# Fitting a minibinder to a tautomerase-like protein

The surface this binder covers is a patchwork of hydrophobic helix side chains, exposed strands, and loops carrying prolines, aromatic rings and acidic groups. It belongs to a tautomerase cis-CaaD-like domain-containing protein from Actinomycetes.

Target sequence: MSVSLYYSATRPTPLTDVERAAVEGIVTAHMESFPYEYEETLYLYENGAGEPDAIVAGATKMPTDFDRVVPVLDHVLGSLTELRRSLPGAKWRVHLDDFDIPWDETDGYTLPE

Starting binder, 71 residues long: VRRFYPAAALAEFERRRARLLARFRAAAGTPRGRELYLIMLHVTDKRYRYAFLGDYDYDDDDEYDRRRRAA

Every structure and binding outcome here is predicted by computation, not measured. Each trial mutates the best design so far and is compared with it.

## Trial 1: R32H/E35W/D60F

In binder helix 2, R32 and E35 rest against target P102, and R32 hydrogen-bonds to the backbone of target G108, Y109 and T110. In helix 3, D60 sits near the like charge of target D97. Does R32H/E35W/D60F reduce predicted binding?

Result: Yes, it reduces it, and the starting design stays. The variant cannot be placed reliably, so its contacts are unknown. Losing arginine's backbone bonds may outweigh any relief of charge repulsion.

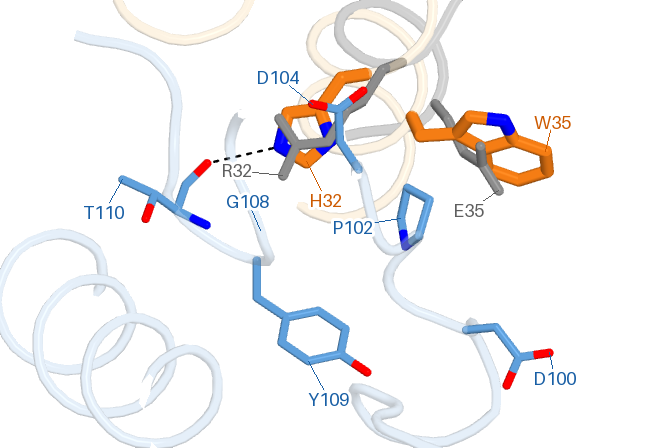
R32H and E35W near target P102 and G108 to T110, with old side chains gray, new ones orange and target residues blue. The close-ups each come from a single predicted structure, whose polar contacts are dashed; the text counts only contacts that most of the models share.

## Trial 2: R16K/A27D/I39V

In binder helix 1, R16 forms salt bridges with target D65 and D67 and touches F66, while A27 meets target P112. In helix 2, I39 contacts target L96 and F99. Where does R16K/A27D/I39V stand in predicted binding?

Result: Level with the starting design, which stays. Lysine preserves the salt bridges, aspartate still meets target P112, and valine adds target I101 to the old contacts. Conserved charge at 16 and hydrophobicity at 39 probably explain the tolerance.

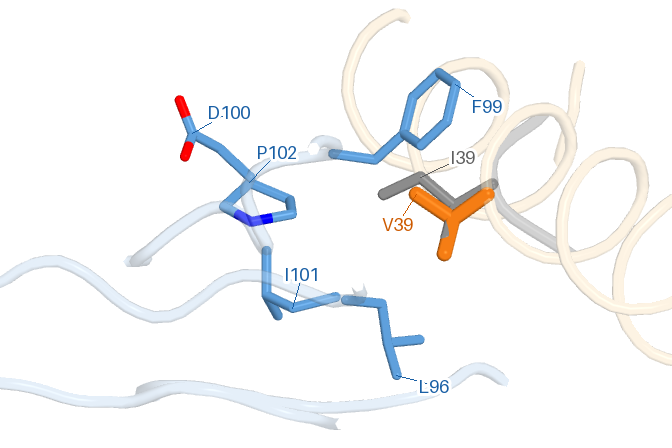
I39V beside target L96, F99 and I101.

## Trial 3: R19K/L20K

Binder R19, in helix 1, pairs with target D67, and its neighbor L20 lies against target F66 and V69. How does R19K/L20K compare in predicted affinity?

Result: It falls far short and is discarded. No dependable pose emerges. Placing a charge against hydrophobic side chains is a plausible cost, although the two mutations are not separated.

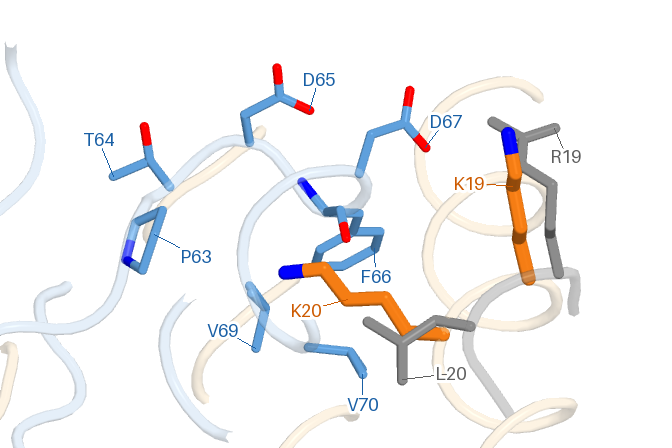
R19K/L20K laid onto the earlier design's pose, near target F66, D67 and V69.

## Trial 4: R23L/R68N

Binder R23, in helix 1, touches target V70 and E113 and hydrogen-bonds to the P112 backbone. In helix 3, R68 forms a salt bridge with target E40 and leans on Y43. Does R23L/R68N reduce predicted binding?

Result: Yes, sharply, so both arginines stay. The variant's placement is uncertain, but its shorter, neutral side chains probably give up polar anchors on separate helices.

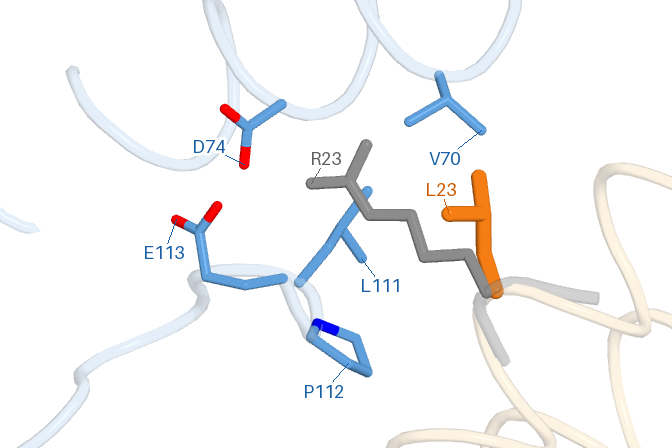
R23L overlaid on the earlier design's pose, near target V70, P112 and E113.

## Trial 5: R32I/R68P

Binder R32 bonds to the target backbone from G108 to T110, while binder R68 pairs with target E40. Where does R32I/R68P stand in modelled binding?

Result: Behind the starting design, and it is dropped. There is no trustworthy pose to inspect. Neither replacement offers arginine's hydrogen bonds, and proline may also disrupt helix 3.

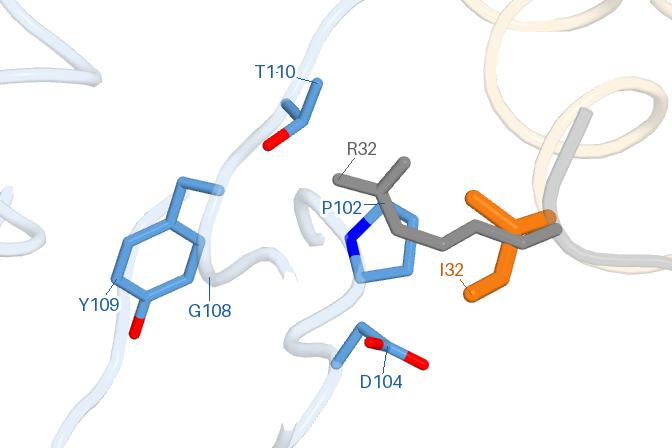
R32I near target P102, G108, Y109 and T110.

## Trial 6: F24W/I39L

Binder F24, in helix 1, nestles against target V70, L111 and P112, and binder I39 meets target L96 and F99. How does F24W/I39L compare in expected affinity?

Result: It falls far short and is set aside, with no reliable placement. Both mutations stay hydrophobic, so shape is the likelier problem: the larger ring, the shifted branch or both may crowd the interface.

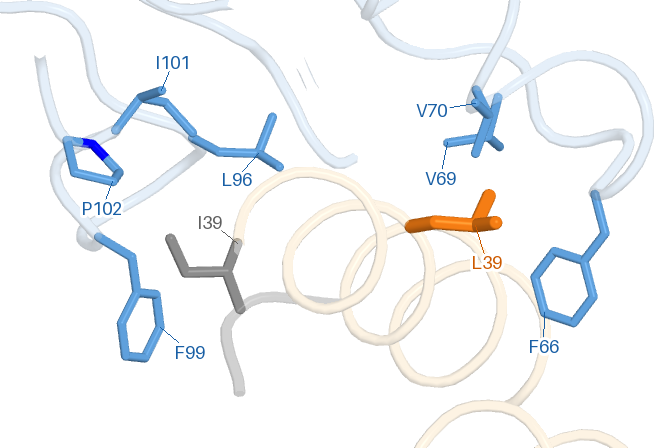
I39L laid onto the earlier design's pose, near target L96, F99 and I101.

## Trial 7: A7E

Binder A7, early in helix 1, makes no lasting contact with the target. Does A7E reduce predicted binding?

Result: No, binding holds, and the starting design stays. Glutamate also finds no steady partner, which probably explains the tolerance. Binder R32 loses its bond to target Y109, and binder V43 its contact with target L96, without evident cost.

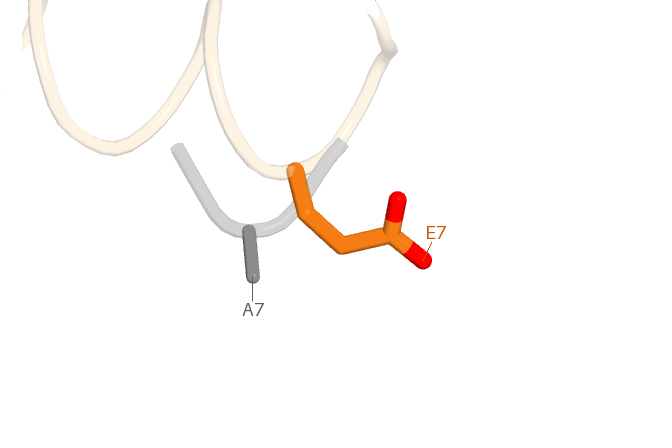
A7E, with no target residue close enough to draw.

## Trial 8: R16K/L36W/T44A

Binder R16 pairs with target D65 and D67. In helix 2, L36 touches target P102 and P112, and binder T44 meets target F66. Where does R16K/L36W/T44A stand in predicted binding?

Result: Ahead, and it becomes the best design so far. Tryptophan retains the proline contacts and reaches target L73, L77, I101 and L111. Lysine keeps the salt bridges, while alanine only grazes target F66. The broad ring plausibly fills a hydrophobic hollow that leucine leaves open, though the gain belongs to the three mutations together.

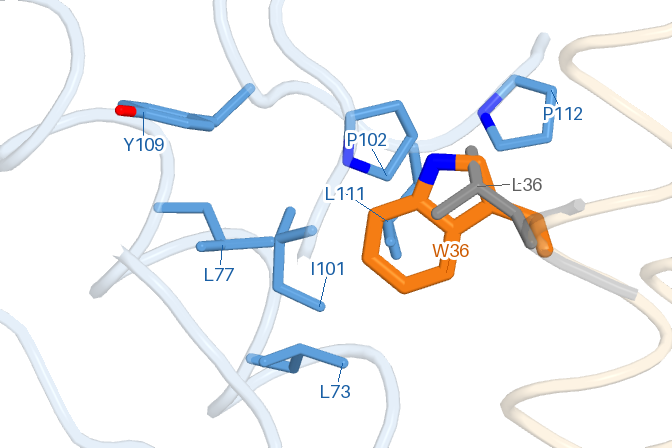
L36W among target L73, L77, I101, L111 and P112.

## Trial 9: R47L

Binder R47, in helix 2, now contacts target V3, T64 and F66 and hydrogen-bonds to the backbone of M62 and P63. How does R47L compare in computed affinity?

Result: It closely matches the best design so far and is not adopted. Leucine still meets target T64 and F66. The backbone bonds disappear, as do salt bridges from binder K16 to target D65 and binder R19 to target D67. Nonpolar contact may be enough at position 47.

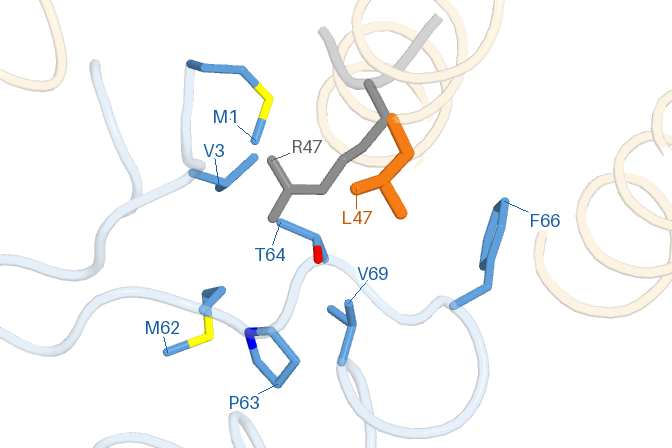
R47L beside target M62, P63, T64 and F66.

## Trial 10: R23V/A71M

Binder R23 bonds to the backbone of target P112, and the binder's terminal A71 touches target Y45. Does R23V/A71M reduce predicted binding?

Result: Yes, it reduces it, and neither mutation is kept. Methionine lies against target Y43 and Y45, and its backbone bonds to target N47, but valine has no steady partner. New contacts at the tip apparently cannot repay the loss in helix 1, though either mutation could be responsible.

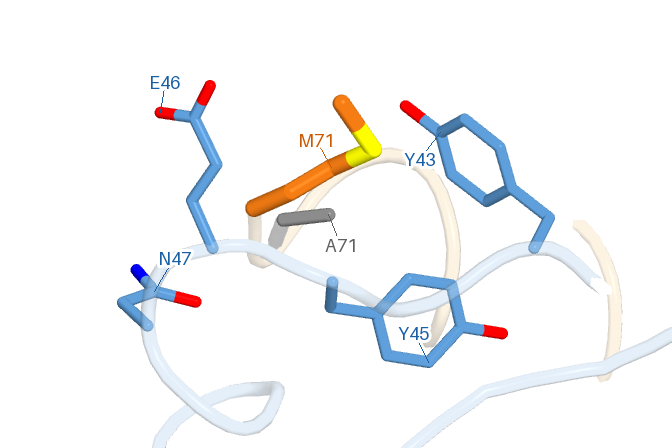
A71M near target Y43, Y45 and N47.

## Trial 11: W36V/R68V/A71T

Binder W36 reaches the hollow around target L73 and L77, binder R68 pairs with target E40, and binder A71 touches target Y45. Where does W36V/R68V/A71T stand in modelled binding?

Result: Behind the best design so far, which stays. Binder V36 reaches only target P102 and P112, binder V68 has no lasting contact, and threonine shifts to target Y43. Binder Y64 also loses its bond to target E40. An emptier hollow and lost polar pairing probably both contribute.

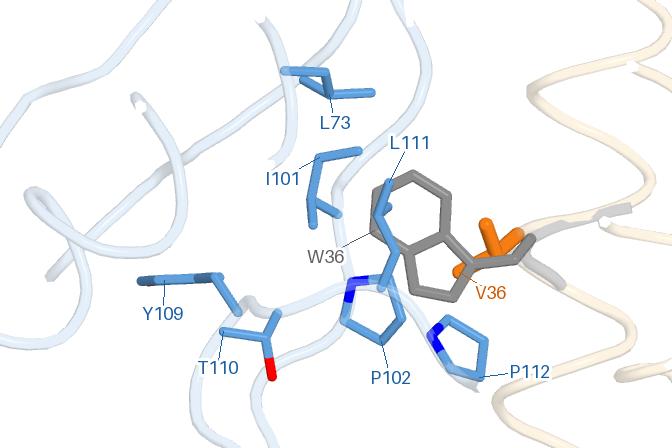
W36V near target L73, I101, P102 and P112.

## Trial 12: V43L/R67G

In binder helix 2, V43 only brushes target V3, F66 and L96. In helix 3, R67 lies against target Y6 and Y45. How does V43L/R67G compare in predicted affinity?

Result: It outperforms the best design so far, and both mutations carry forward. Leucine settles against target V3, M62, F66 and V69, while glycine just skims target Y45 and A49. Binder A44 also gains contact with target F66, and binder Y64 with target E40. Leucine's extra reach may fill a gap, and removing arginine may let helix 3 settle.

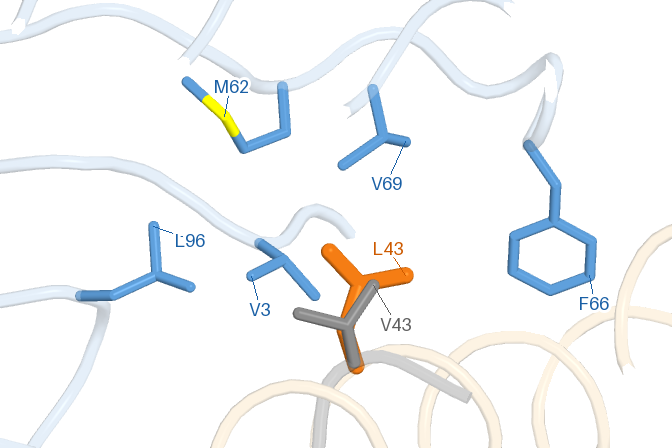
V43L among target V3, M62, F66 and V69.

## Trial 13: W36F/K46Y

Binder W36 contacts target L73, L77, I101, L111 and P112. Further along helix 2, K46 forms a salt bridge with target D97, bonds to the S2 backbone and touches V3. Does W36F/K46Y reduce predicted binding?

Result: Yes, it reduces it, and the pair is dropped. Phenylalanine misses target L73 and L77. Tyrosine lies along target M1, S2 and V3 without lysine's polar bonds. Either loss could account for the decline.

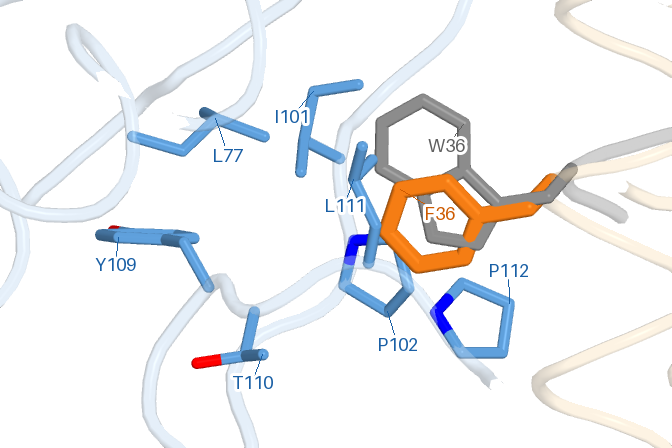
W36F near target L77, I101, L111 and P112.

## Trial 14: R47L/G67R

Binder R47 bonds to the target backbone from M62 to T64 and touches T64 and F66. Binder G67 scarcely reaches target Y45 and A49. Where does R47L/G67R stand in predicted binding?

Result: Behind, so neither mutation is kept. Leucine retains the packing without the bonds, arginine regains target Y6 and Y45, and binder R19 loses its salt bridge. Since R47L alone is neutral in trial 9, suspicion falls on the restored arginine or the combination, though the surrounding design has changed.

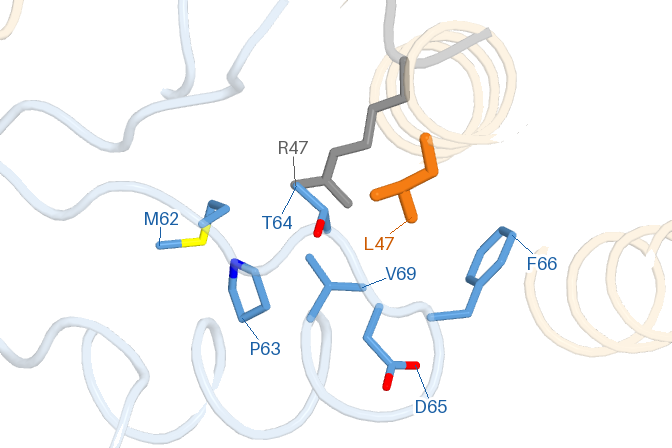
R47L near target M62, T64 and F66.

## Trial 15: A9E

Binder A9, in helix 1, has no stable target partner. How does A9E compare in expected affinity?

Result: It closely matches the best design so far, which stays. Glutamate makes no lasting contact either, so its charge probably sits outside the interface.

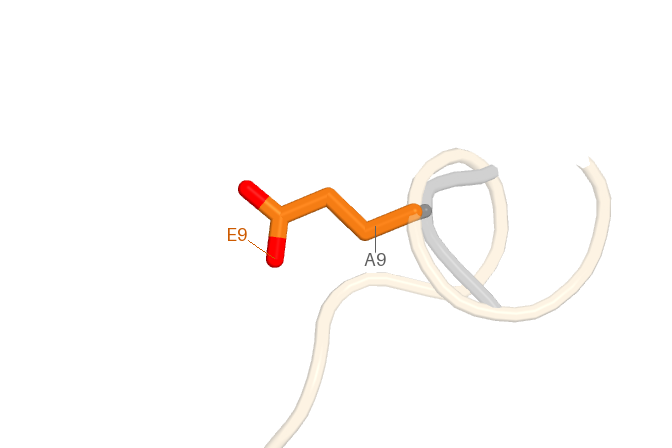
A9E, with no target residue near enough to show.

## Trial 16: I39A

Binder I39 rests on target L96 and F99 from the middle of helix 2. Does I39A reduce predicted binding?

Result: No, it increases it, and the mutation is kept. Alanine touches only target F99, and binder H42 loses packing against target D97 and F99. However, binder E35 and W36 now reach target F99, and binder L20 meets target V69. A smaller side chain may let its neighbors seat more closely. That fits the earlier valine and leucine variants, although both include other mutations.

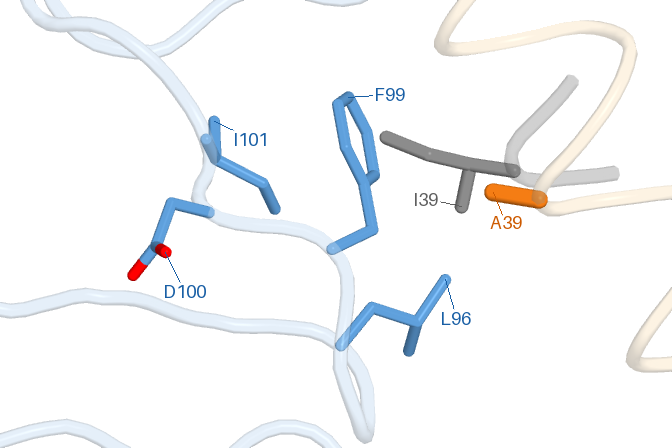
I39A beside target L96 and F99.

## Trial 17: E14L/A27V/R47L

In binder helix 1, E14 has no steady partner and A27 touches target P112. Binder R47 bonds to the target M62 backbone and contacts T64 and F66. Where does E14L/A27V/R47L stand in predicted binding?

Result: Level with the best design so far, which stays. Binder L14 remains unengaged, valine adds target E113, and binder L47 keeps its packing but loses the bond. Small gains and losses may cancel.

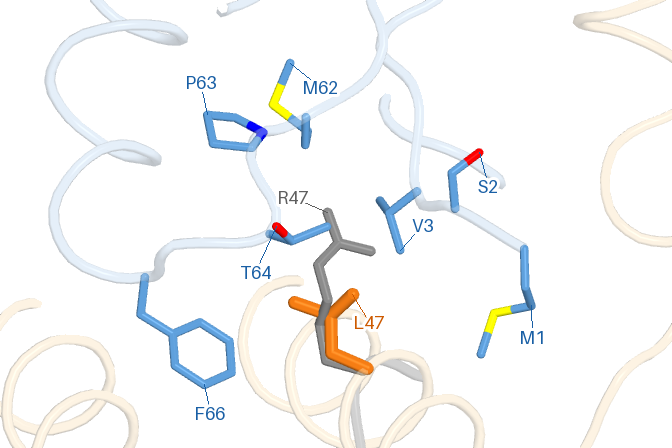
R47L alongside target M62, P63, T64 and F66.

## What this target wants from a binder

The best design overall carries R16K/L36W/I39A/V43L/T44A/R67G and is predicted to bind far better than the start.

Final sequence: VRRFYPAAALAEFERKRARLLARFRAAAGTPRGREWYLAMLHLADKRYRYAFLGDYDYDDDDEYDRGRRAA

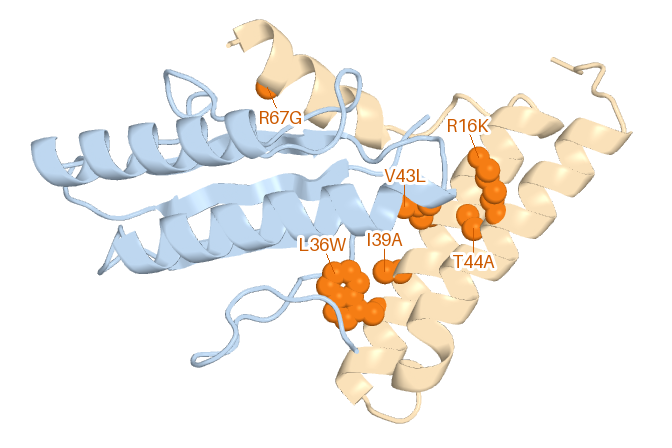
The whole final complex, with the target pale blue, the binder pale orange and side chains that differ from the start as orange spheres.

The predictions favor a hydrophobic center with carefully sized side chains. Binder W36 reaches target L73 and L77, binder L20 and L43 meet target F66 and V69, and binder F24 covers target V70, L111 and P112. Position 39 does best with a small alanine, the only gain traced to a single mutation.

Around that center, the favored designs keep positive side chains at binder positions 16, 19, 46 and 68, facing target D65, D67, D97 and E40. They also keep binder R23 bonded to the target backbone, along with binder R32, A44 and G67. Positions 7 and 9 tolerate glutamate, and 47 can accept leucine, though without benefit.

The predictions disfavor variants that put a charge at binder position 20, shrink 36, combine tryptophan at 24 with leucine at 39, or strip the long basic side chains from 23, 32, 46 or 68. Each of these cautions rests on mutations made together, so the share due to any one position remains an inference.